# Reading an antibody's interface with a Dabb family protein

The target is a Dabb family protein from Actinomycetes, and the binder is the Fv of an antibody, one heavy-chain and one light-chain variable domain. Every structure here is modelled, and every verdict on binding is a prediction drawn from the modelled interface, not a measurement.

Target sequence: MSIRHIVLFKFRSGVTWADPRVAEAARMSKSHGQHIDEIQEWWAGPDVYRRDNSYDFAVMGLFADHDALSRYQAHPHHQKGTVLWRELATWIVLDLDEERARQETS

Starting antibody, heavy chain then light chain: VH: QVQLVQSGSELKKPGASVKVSCKASEYLFKDSIMNWVKQAPGQGFEWMGWILTFSGRPTYAQGFTGRFVFSLDTSVSTAYLQISSLKAEDTATYYCANFPTSKKRYWGQGTTVTVSS VL: DVVMTQTPPSLPVNPGEPASISCRSSQSFPNPYDKDYLHWYLQKPGQSPQLLIYKVSNRASGVPDRFSGSGSGTDFTLKISWVEAEDVGVYFCSQEYGVTTTFGGGTKLEIK

Co-folded model of the target and the binder:
């Protein structure tokens, strides 16, 4: 069962994209796709619509199974990203069954 | 082929400074993490810390937070280790290392710094 | 910080004999996969380190199948099923955990 991994980041009070630490953390997160073999697909980017309930940044990944996702969580490159984000944002996570969530389009 | 090329060995007196360079291929350097590692003569390895090549922000291991400075010149895909106020205990071979994945782990050839009066 | 204790520090072996090298981590890991980022290197005389085994048990490209790695909990082992003259050098483990990297103290393998 392939897992679609989704993480939404919300900046802490007073933190904005003007803070160079935010650009650093976002770039680290985006680079996970190059450095973590368990990642099959990877996207990262800021929210552009900016609703009142919008988060600020997101990553999305595809993993072969639960074990691959667990190995990703333990990966040193991911752990370095977590350290960069810890003082800048909080985040929430959703992990979907990729095959069951997929819809045919015609 | 060779992914990390370091500057040549140096003989220094106590109190001097040294700057070791580590040139990476452009592909390896981009969006990566450069590590520095010390190996004293006849001894094992001490990890000194790393620097993010896209921001230039270093992280230093305990014991390497004073006289040791990591820096970059991104225009030439090069990382630097500078050691100031050299001491005899700084005599070692210094390696740069870059680990893009678990199975791709590149080491420079090492730069021997000898500190003697 | 994680400390890796490597034994033995010196390992004289006759050609054709097996060899075994141990690394032990000073602490258990919260995520059961945290232990998996343990690697083994060989530093031949006058050379930089060369990767032998990555992630506990995976042989690097070009490494003979007489080299194998294993591990459970905090204990990790590199085995050479038969030693050849070209195997002389210093072997060491390396653990990546969080933002740090640590190394075992090394094992000098010598031909008797």
């Amino acid at each position: 069962m392939s897992i679609r991994h989704i993480v939404l980041f919300k900046f802490r009070s007073g933190v904005t994209w003007a803070d160079p630490r935010v650009a650093e953390a976002a770039r680290m997160s985006k680079s996970h796709g190059q450095h973590i073999d368990e990642i099959q697909e990877w996207w990262a980017g800021p929210d552009v619509y900016r609703r009142d309930n919008s988060y600020d940044f997101a990553v999305m990944g595809l993993f072969a199974d639960h074990d691959a996702l667990s190995r990703y969580q333990a990966h040193p490159h991911h752990q370095k990203g977590t350290v960069l984000w810890r003082e800048l944002a909080t985040w929430i996570v959703l992990d979907l069954d990729e095959e069951r969530a997929r819809q045919e389009t015609s | 082929q060779v992914q990390l090329v370091q500057s040549g060995s140096e003989l220094k007196k106590p109190g001097a400074s040294v700057k070791v360079s580590c040139k990476a291929s452009e592909y390896l350097f981009k969006d990566s993490i450069m590590n520095w590692v010390k190996q004293a003569p006849g001894q094992g390895f001490e990890w000194m810390g790393w620097i993010l090549t896209f921001s230039g922000r270093p992280t230093y291991a305990q014991g390497f937070t004073g006289r040791f400075v990591f820096s970059l010149d991104t225009s030439v895909s090069t990382a630097y280790l500078q050691i100031s106020s050299l001491k005899a205990e700084d005599t070692a071979t210094y390696y740069c290392a870059n680990f893009p994945t678990s199975k791709k782990r590149y080491w420079g050839q090492g730069t021997t710094v000898t500190v003697s009066s | 910080d994680v400390v890796m204790t490597q034994t033995p520090p010196s390992l004289p072996v006759n050609p054709g004999e097996p060899a075994s090298i141990s690394c032990r981590s000073s602490q258990s890991f919260p995520n059961p996969y945290d232990k998996d980022y343990l690697h083994w290197y060989l530093q031949k005389p006058g050379q930089s380190p060369q990767l032998l085994i990555y992630k506990v048990s995976n042989r690097a490209s070009g490494v003979p199948d007489r080299f194998s790695g294993s591990g459970s909990g905090t204990d990790f082992t590199l085995k050479i099923s038969w030693v050849e003259a070209e195997d002389v050098g210093v072997y060491f483990c390396s653990q990546e955990y969080g933002v740090t990297t640590t190394f075992g103290g090394g094992t000098k393998l010598e031909i008797k």

Residues are numbered sequentially along each chain.

## The site

The antibody sits mostly on helices of the target. The heavy chain covers Glu24, Arg27, Met28 and His35, and reaches Lys80. The light chain covers Asp67 to Pro76, then Gln79 to Val83. Loop residues Asp37, Glu38 and His75 lie between them. It is a strongly charged surface with a few greasy patches. In the starting model, heavy-chain Asp31 pairs with target Arg27, heavy-chain Arg57 with Glu24, and light-chain Lys55 with Glu38.

Each mutant below was built on the running best, meaning the best design so far.

## Heavy-chain F54R with light-chain Y37W

Heavy-chain Phe54, in CDR-H2, lay against the target's Glu24, Arg27 and Met28. Light-chain Tyr37, in CDR-L1, packed on Ala74, His75 and Pro76 and hydrogen-bonded to the backbone of Arg71. On this prediction, the two edits together would make binding far weaker, so neither was kept. The model gave no reliable placement for the new side chains. Arg54 may have suffered from sitting near the target's Arg27, but the pair can't be separated.

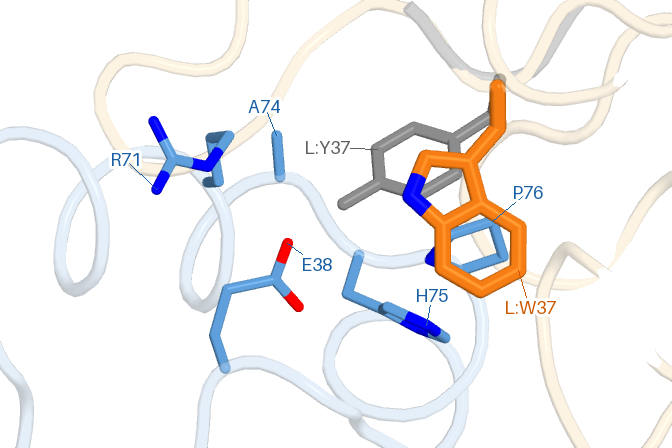
Light-chain Y37W laid onto the starting pose, old side chain gray, new one orange, and the target's Glu38, Arg71, Ala74, His75 and Pro76 blue. Here and below, any dashes link polar atoms that lie close in one sampled model; the text follows the consensus of the predictions, so the two can differ.

## Heavy-chain L52S

Leu52, in CDR-H2, packed on the target's Glu24. The predicted binding outlook for L52S was strongly negative, and the running best stayed as it was. The modelled pose was too uncertain to show what Ser52 touched. One plausible reason is that serine is smaller and more polar, leaving less surface to pack.

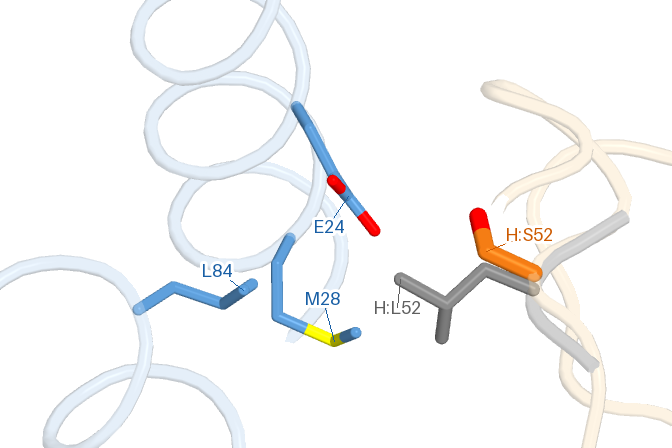
Heavy-chain L52S near the target's Glu24, Met28 and Leu84.

## Heavy-chain S102D

Ser102, in CDR-H3, made only slight contact with the target's His75. The S102D mutant was predicted to engage the target more strongly than the running best did, and the edit was carried forward. Asp102 gained a hydrogen bond to His75, which probably outweighed the nearby negative charges of the target's Asp37 and Glu38.

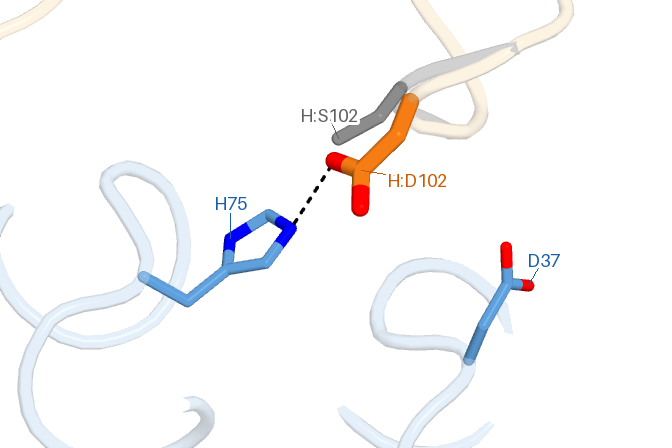
Heavy-chain S102D with the target's Asp37 and His75.

## Light-chain E96Y

Glu96, in CDR-L3, packed on the target's Pro76. Applied to the running best, E96Y was predicted to disfavor binding by a wide margin, and it was dropped. No trustworthy pose emerged for Tyr96. The larger aromatic side chain may simply not have fitted here.

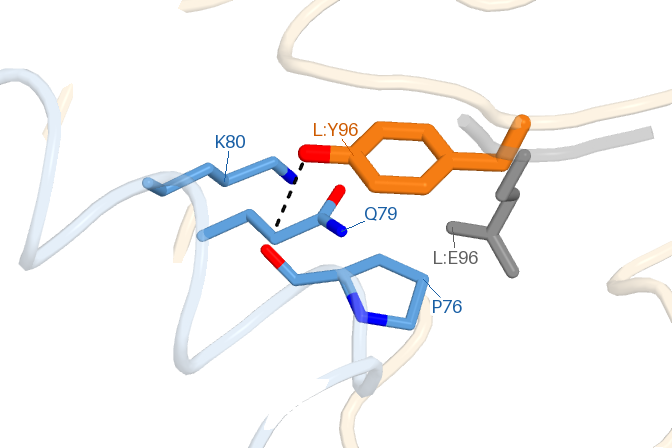
Light-chain E96Y beside the target's Pro76, Gln79 and Lys80.

## Light-chain Y37F

This edit removed only the hydroxyl of Tyr37, the residue that packed on the target's Ala74, His75 and Pro76 and bonded to the backbone of Arg71. With Y37F in place, the binder was expected to bind about as before, and the running best was unchanged. Phe37 lost the hydrogen bond but kept all three packing contacts, which suggests that the ring can hold this spot without the hydroxyl.

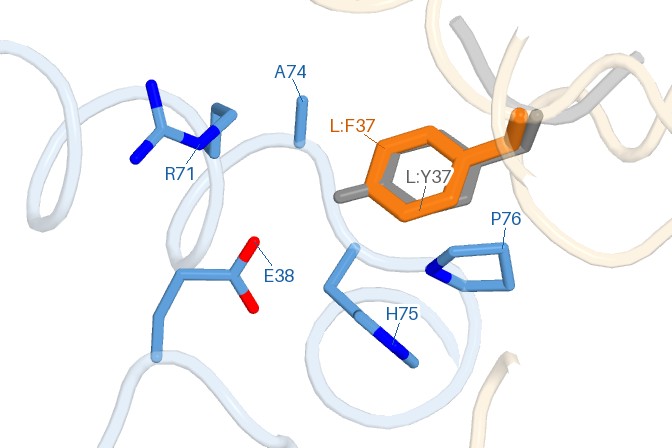
Light-chain Y37F against the target's Glu38, Arg71, Ala74, His75 and Pro76.

## Heavy-chain S55R with light-chain Y33D

Heavy-chain Ser55, in CDR-H2, hydrogen-bonded to the target's Glu24 and packed on it. Light-chain Tyr33, in CDR-L1, hydrogen-bonded to Asp67 and packed on Asp67, Ser70 and Arg71. On this prediction, the double edit would make binding far weaker, and it was set aside. Neither new residue was placed with confidence. Asp33 would bring a negative charge toward the target's Asp67, a likely penalty, though the share owed to each edit is unknown.

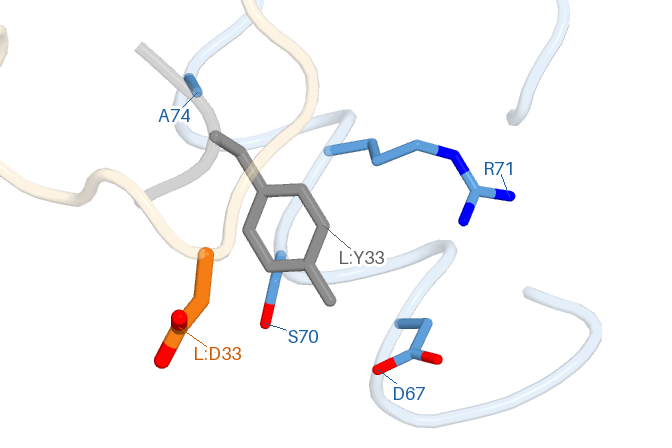
Light-chain Y33D laid onto the earlier pose, with the target's Asp67, Ser70, Arg71 and Ala74.

## Heavy-chain D102H with light-chain Y37W

Asp102 held its hydrogen bond to the target's His75, and light-chain Tyr37 had its usual contacts from Arg71 to Pro76. The computed binding outlook for the pair was strongly negative, so the running best kept both original residues. His102 only grazed Asp37. Trp37 still packed on His75 and Pro76 but lost Ala74 and the bond to Arg71's backbone. Light-chain Asn31 picked up contacts with Ser70 and Ala74, while Lys55 lost its salt bridge with Glu38. Those losses may explain the drop, but not which edit caused it.

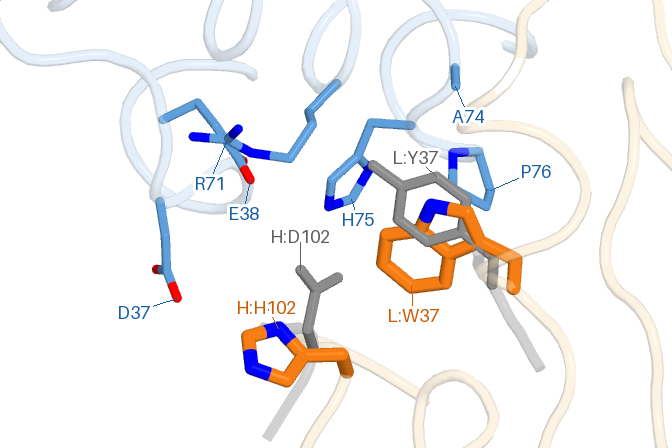
Heavy-chain D102H and light-chain Y37W with the target's Asp37, Glu38, Arg71, Ala74, His75 and Pro76.

## Light-chain N31K

Asn31, in CDR-L1, made only a marginal contact with the target's Ala74. The N31K mutant was predicted to engage the target about as strongly as the running best did, and it was not adopted. Lys31 found no steady partner. Nearby, Tyr33 lost its contacts with Asp67 and Ser70 but gained packing on Gln79, and heavy-chain Thr101 packed on Asp37. These gains and losses may roughly have balanced.

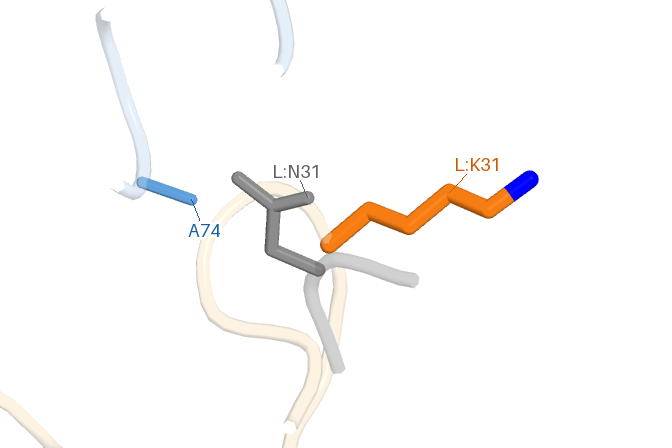
Light-chain N31K near the target's Ala74.

## Light-chain D36L

Asp36, in CDR-L1, had no steady contact with the target. Applied to the running best, D36L was predicted to favor binding, and it was carried forward. Leu36 packed on the target's Arg71, and heavy-chain Thr101 now packed on Asp37. Leucine probably helped by offering greasy surface to the carbon chain of Arg71.

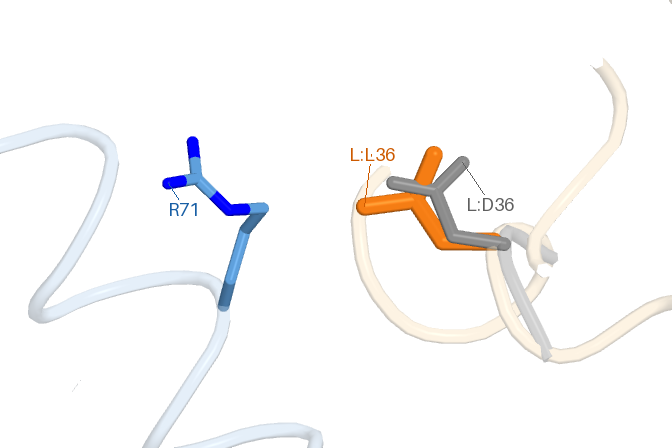
Light-chain D36L with the target's Arg71.

## Light-chain Y37N

Tyr37 was again packed on the target's Ala74, His75 and Pro76 and bonded to Arg71's backbone. With Y37N, the binder was predicted to bind the target about as before, and tyrosine stayed. Asn37 kept only Pro76 as a packing partner but hydrogen-bonded to the backbone of Ala74. That new polar contact may have made up for the lost ring.

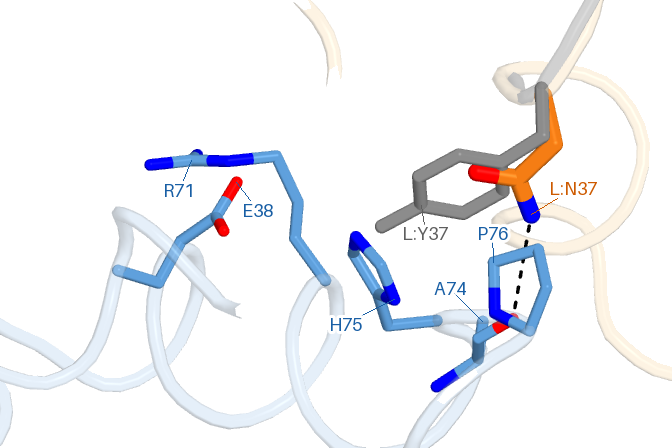
Light-chain Y37N with the target's Glu38, Arg71, Ala74, His75 and Pro76.

## Light-chain V99T

Val99, in CDR-L3, packed on the target's Lys80 and Val83. On this prediction, V99T would make binding no different, and valine was retained. Thr99 packed on the same two residues, as might be expected of a side chain so close in size.

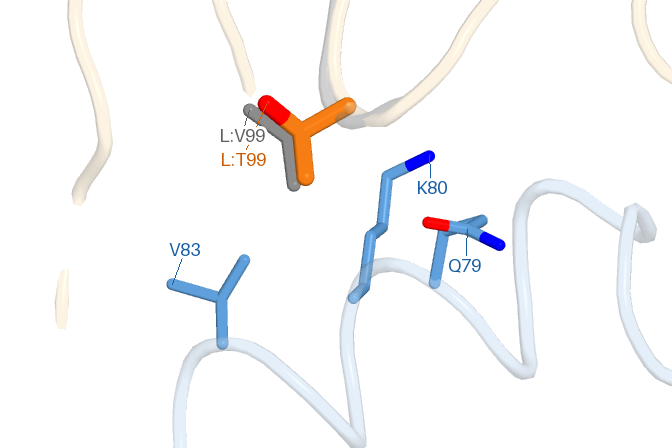
Light-chain V99T beside the target's Gln79, Lys80 and Val83.

## Heavy-chain P58T with light-chain K35S

Neither heavy-chain Pro58, in CDR-H2, nor light-chain Lys35, in CDR-L1, had a steady contact with the target. The modelled binding outlook for the pair was positive, and both edits were carried forward. The new residues didn't touch the target either. The one recorded gain was heavy-chain Arg57 packing on Leu84. The contacts don't really explain the improvement, nor show which edit mattered.

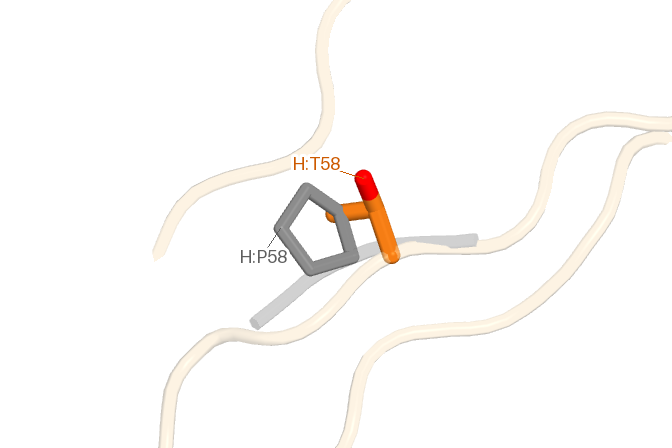
Heavy-chain P58T, with no target residue close enough to be drawn.

## Light-chain V99G

Val99 was still packed on the target's Lys80 and Val83. The V99G mutant was predicted to engage the target far less strongly than the running best did, and it was rejected. Gly99 only brushed Gln79 and Lys80. A new hydrogen bond from Gly98's backbone to Gln79 evidently didn't compensate. The likely reason is the loss of the side chain that did the packing.

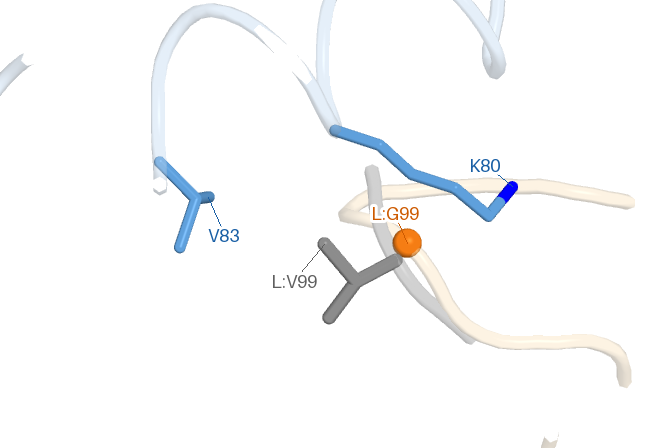
Light-chain V99G with the target's Lys80 and Val83.

## Heavy-chain T101Q with light-chain Y37F

Heavy-chain Thr101, in CDR-H3, packed on the target's Asp37, and light-chain Tyr37 kept its familiar contacts. Applied to the running best, the pair was predicted to be close to binding-neutral, and neither edit was adopted. Gln101 touched Gln34, His35 and Asp37 only lightly. Phe37 again gave up the bond to Arg71's backbone and kept its packing, which may be why little changed.

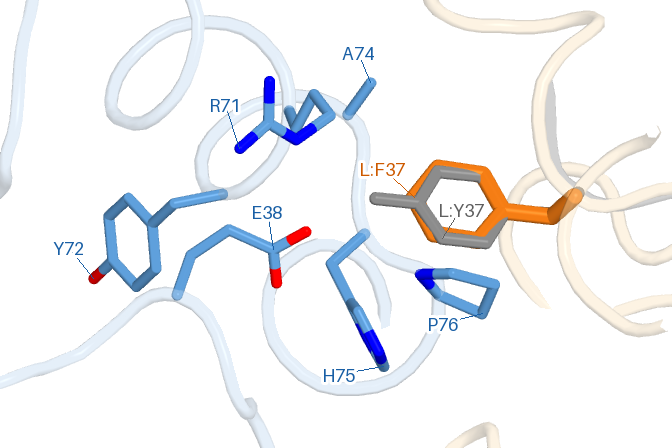
Light-chain Y37F with the target's Glu38, Arg71, Tyr72, Ala74, His75 and Pro76.

## Heavy-chain P100S

Pro100, in CDR-H3, met the target through its backbone, which hydrogen-bonded to His35. With P100S, the binder was expected to bind about as before, and proline stayed. Ser100 kept the same backbone bond, and Thr101 packed on His35. Since the bond doesn't depend on the side chain, a neutral result is reasonable.

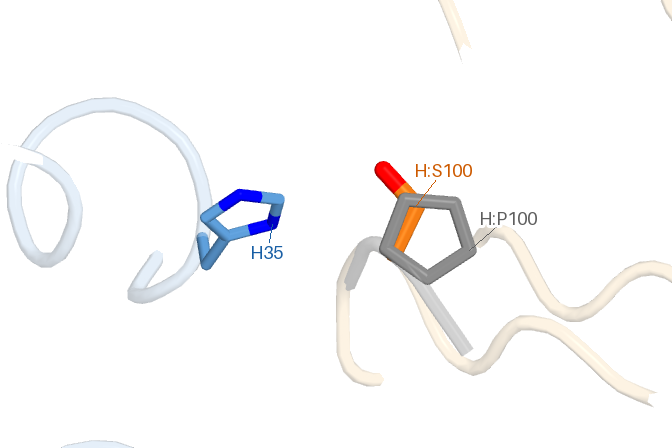
Heavy-chain P100S with the target's His35.

## Light-chain Y37P

This edit returned to Tyr37, its packing on the target's Ala74, His75 and Pro76, and its bond to Arg71's backbone. On this prediction, Y37P would make binding far weaker, and it was discarded. Pro37 touched only Pro76. Tyr33 lost its hydrogen bond to Asp67 and Leu36 its packing on Arg71, though Gly98's backbone gained a bond to Gln79. Proline offers neither phenylalanine's ring nor asparagine's polar group, a likely reason it fared worse than both.

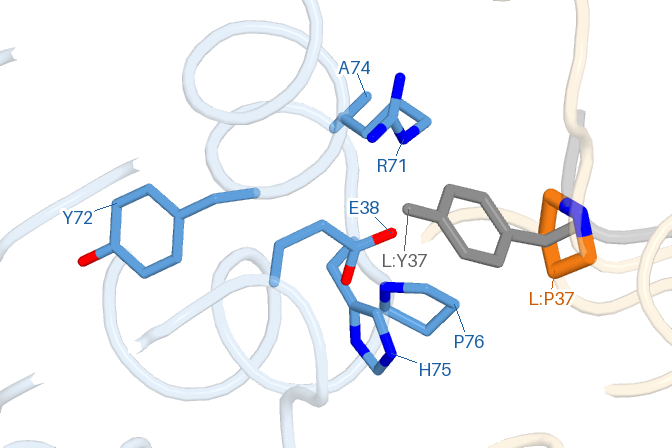
Light-chain Y37P with the target's Glu38, Arg71, Tyr72, Ala74, His75 and Pro76.

## Light-chain G98V

Gly98, in CDR-L3, lightly touched the target's Pro76, Gln79 and Lys80. The predicted binding outlook for G98V was neutral, and glycine was kept. Val98 packed on Gln79, and its backbone hydrogen-bonded to Lys80, but heavy-chain Leu52 lost its packing on Glu24. The gains and the loss may have offset each other.

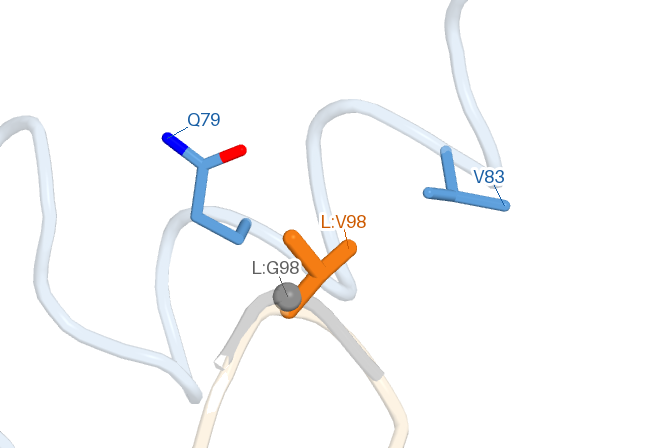
Light-chain G98V with the target's Gln79 and Val83.

## Light-chain G98S

The same glycine, with the same light contacts, was changed to serine. The G98S mutant was predicted to engage the target about as strongly as the running best did, and it was not carried forward. Ser98 formed a backbone hydrogen bond to Lys80, a contact that seems to have added little.

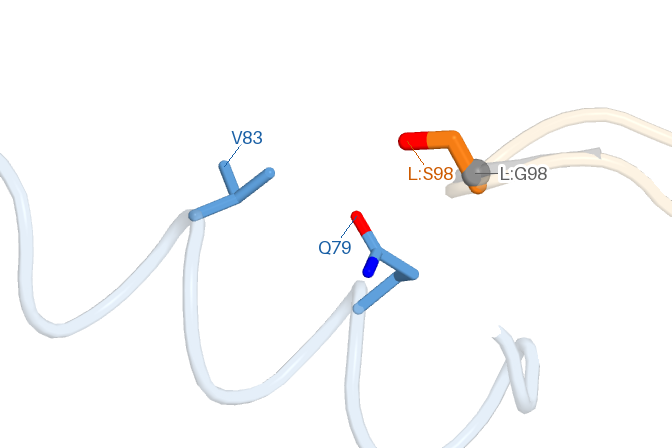
Light-chain G98S with the target's Gln79 and Val83.

## The final design

The overall best carries heavy-chain S102D and P58T with light-chain D36L and K35S. It is predicted to bind far more strongly than the starting antibody, though whether it binds at all is unknown.

Final antibody, heavy chain then light chain: VH: QVQLVQSGSELKKPGASVKVSCKASEYLFKDSIMNWVKQAPGQGFEWMGWILTFSGRTTYAQGFTGRFVFSLDTSVSTAYLQISSLKAEDTATYYCANFPTDKKRYWGQGTTVTVSS VL: DVVMTQTPPSLPVNPGEPASISCRSSQSFPNPYDSLYLHWYLQKPGQSPQLLIYKVSNRASGVPDRFSGSGSGTDFTLKISWVEAEDVGVYFCSQEYGVTTTFGGGTKLEIK

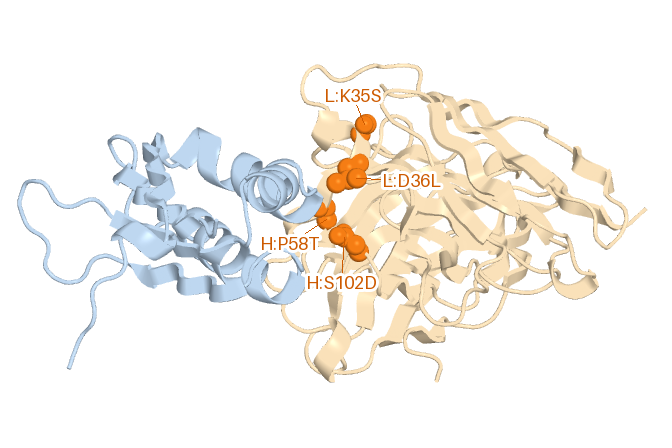
The whole final complex, target pale blue and binder pale orange, with the side chains that differ from the start as orange spheres.

## What this target wants from a binder

The predictions favor matching the target's charges. Heavy-chain Asp31 faces Arg27, heavy-chain Arg57 faces Glu24, and light-chain Lys55 faces Glu38, though none of these was tested by an edit. At heavy-chain 102, aspartate is favored over serine, probably for its bond to His75.

They also favor side chains that fill the greasy spots. Light-chain 99 wants a compact one, valine or threonine, against Lys80 and Val83; glycine is one to avoid. Leucine suits light-chain 36, over Arg71. Heavy-chain 52 favors leucine over serine, although the G98V mutant lost leucine's contact with Glu24 at no predicted cost, so that contact may not be the whole story.

Light-chain 37 accepts tyrosine, phenylalanine or asparagine, but not proline. Tryptophan did badly there twice, each time alongside another edit, so it is suspect rather than condemned. The same caution covers arginine at heavy-chain 54 and 55 and aspartate at light-chain 33. At light-chain 96, the predictions favor glutamate over tyrosine.

Other positions look forgiving: light-chain 31 and 98, and heavy-chain 100, where the backbone makes the bond. The gain from P58T with K35S remains unexplained, and is better treated as a result to test than as a rule.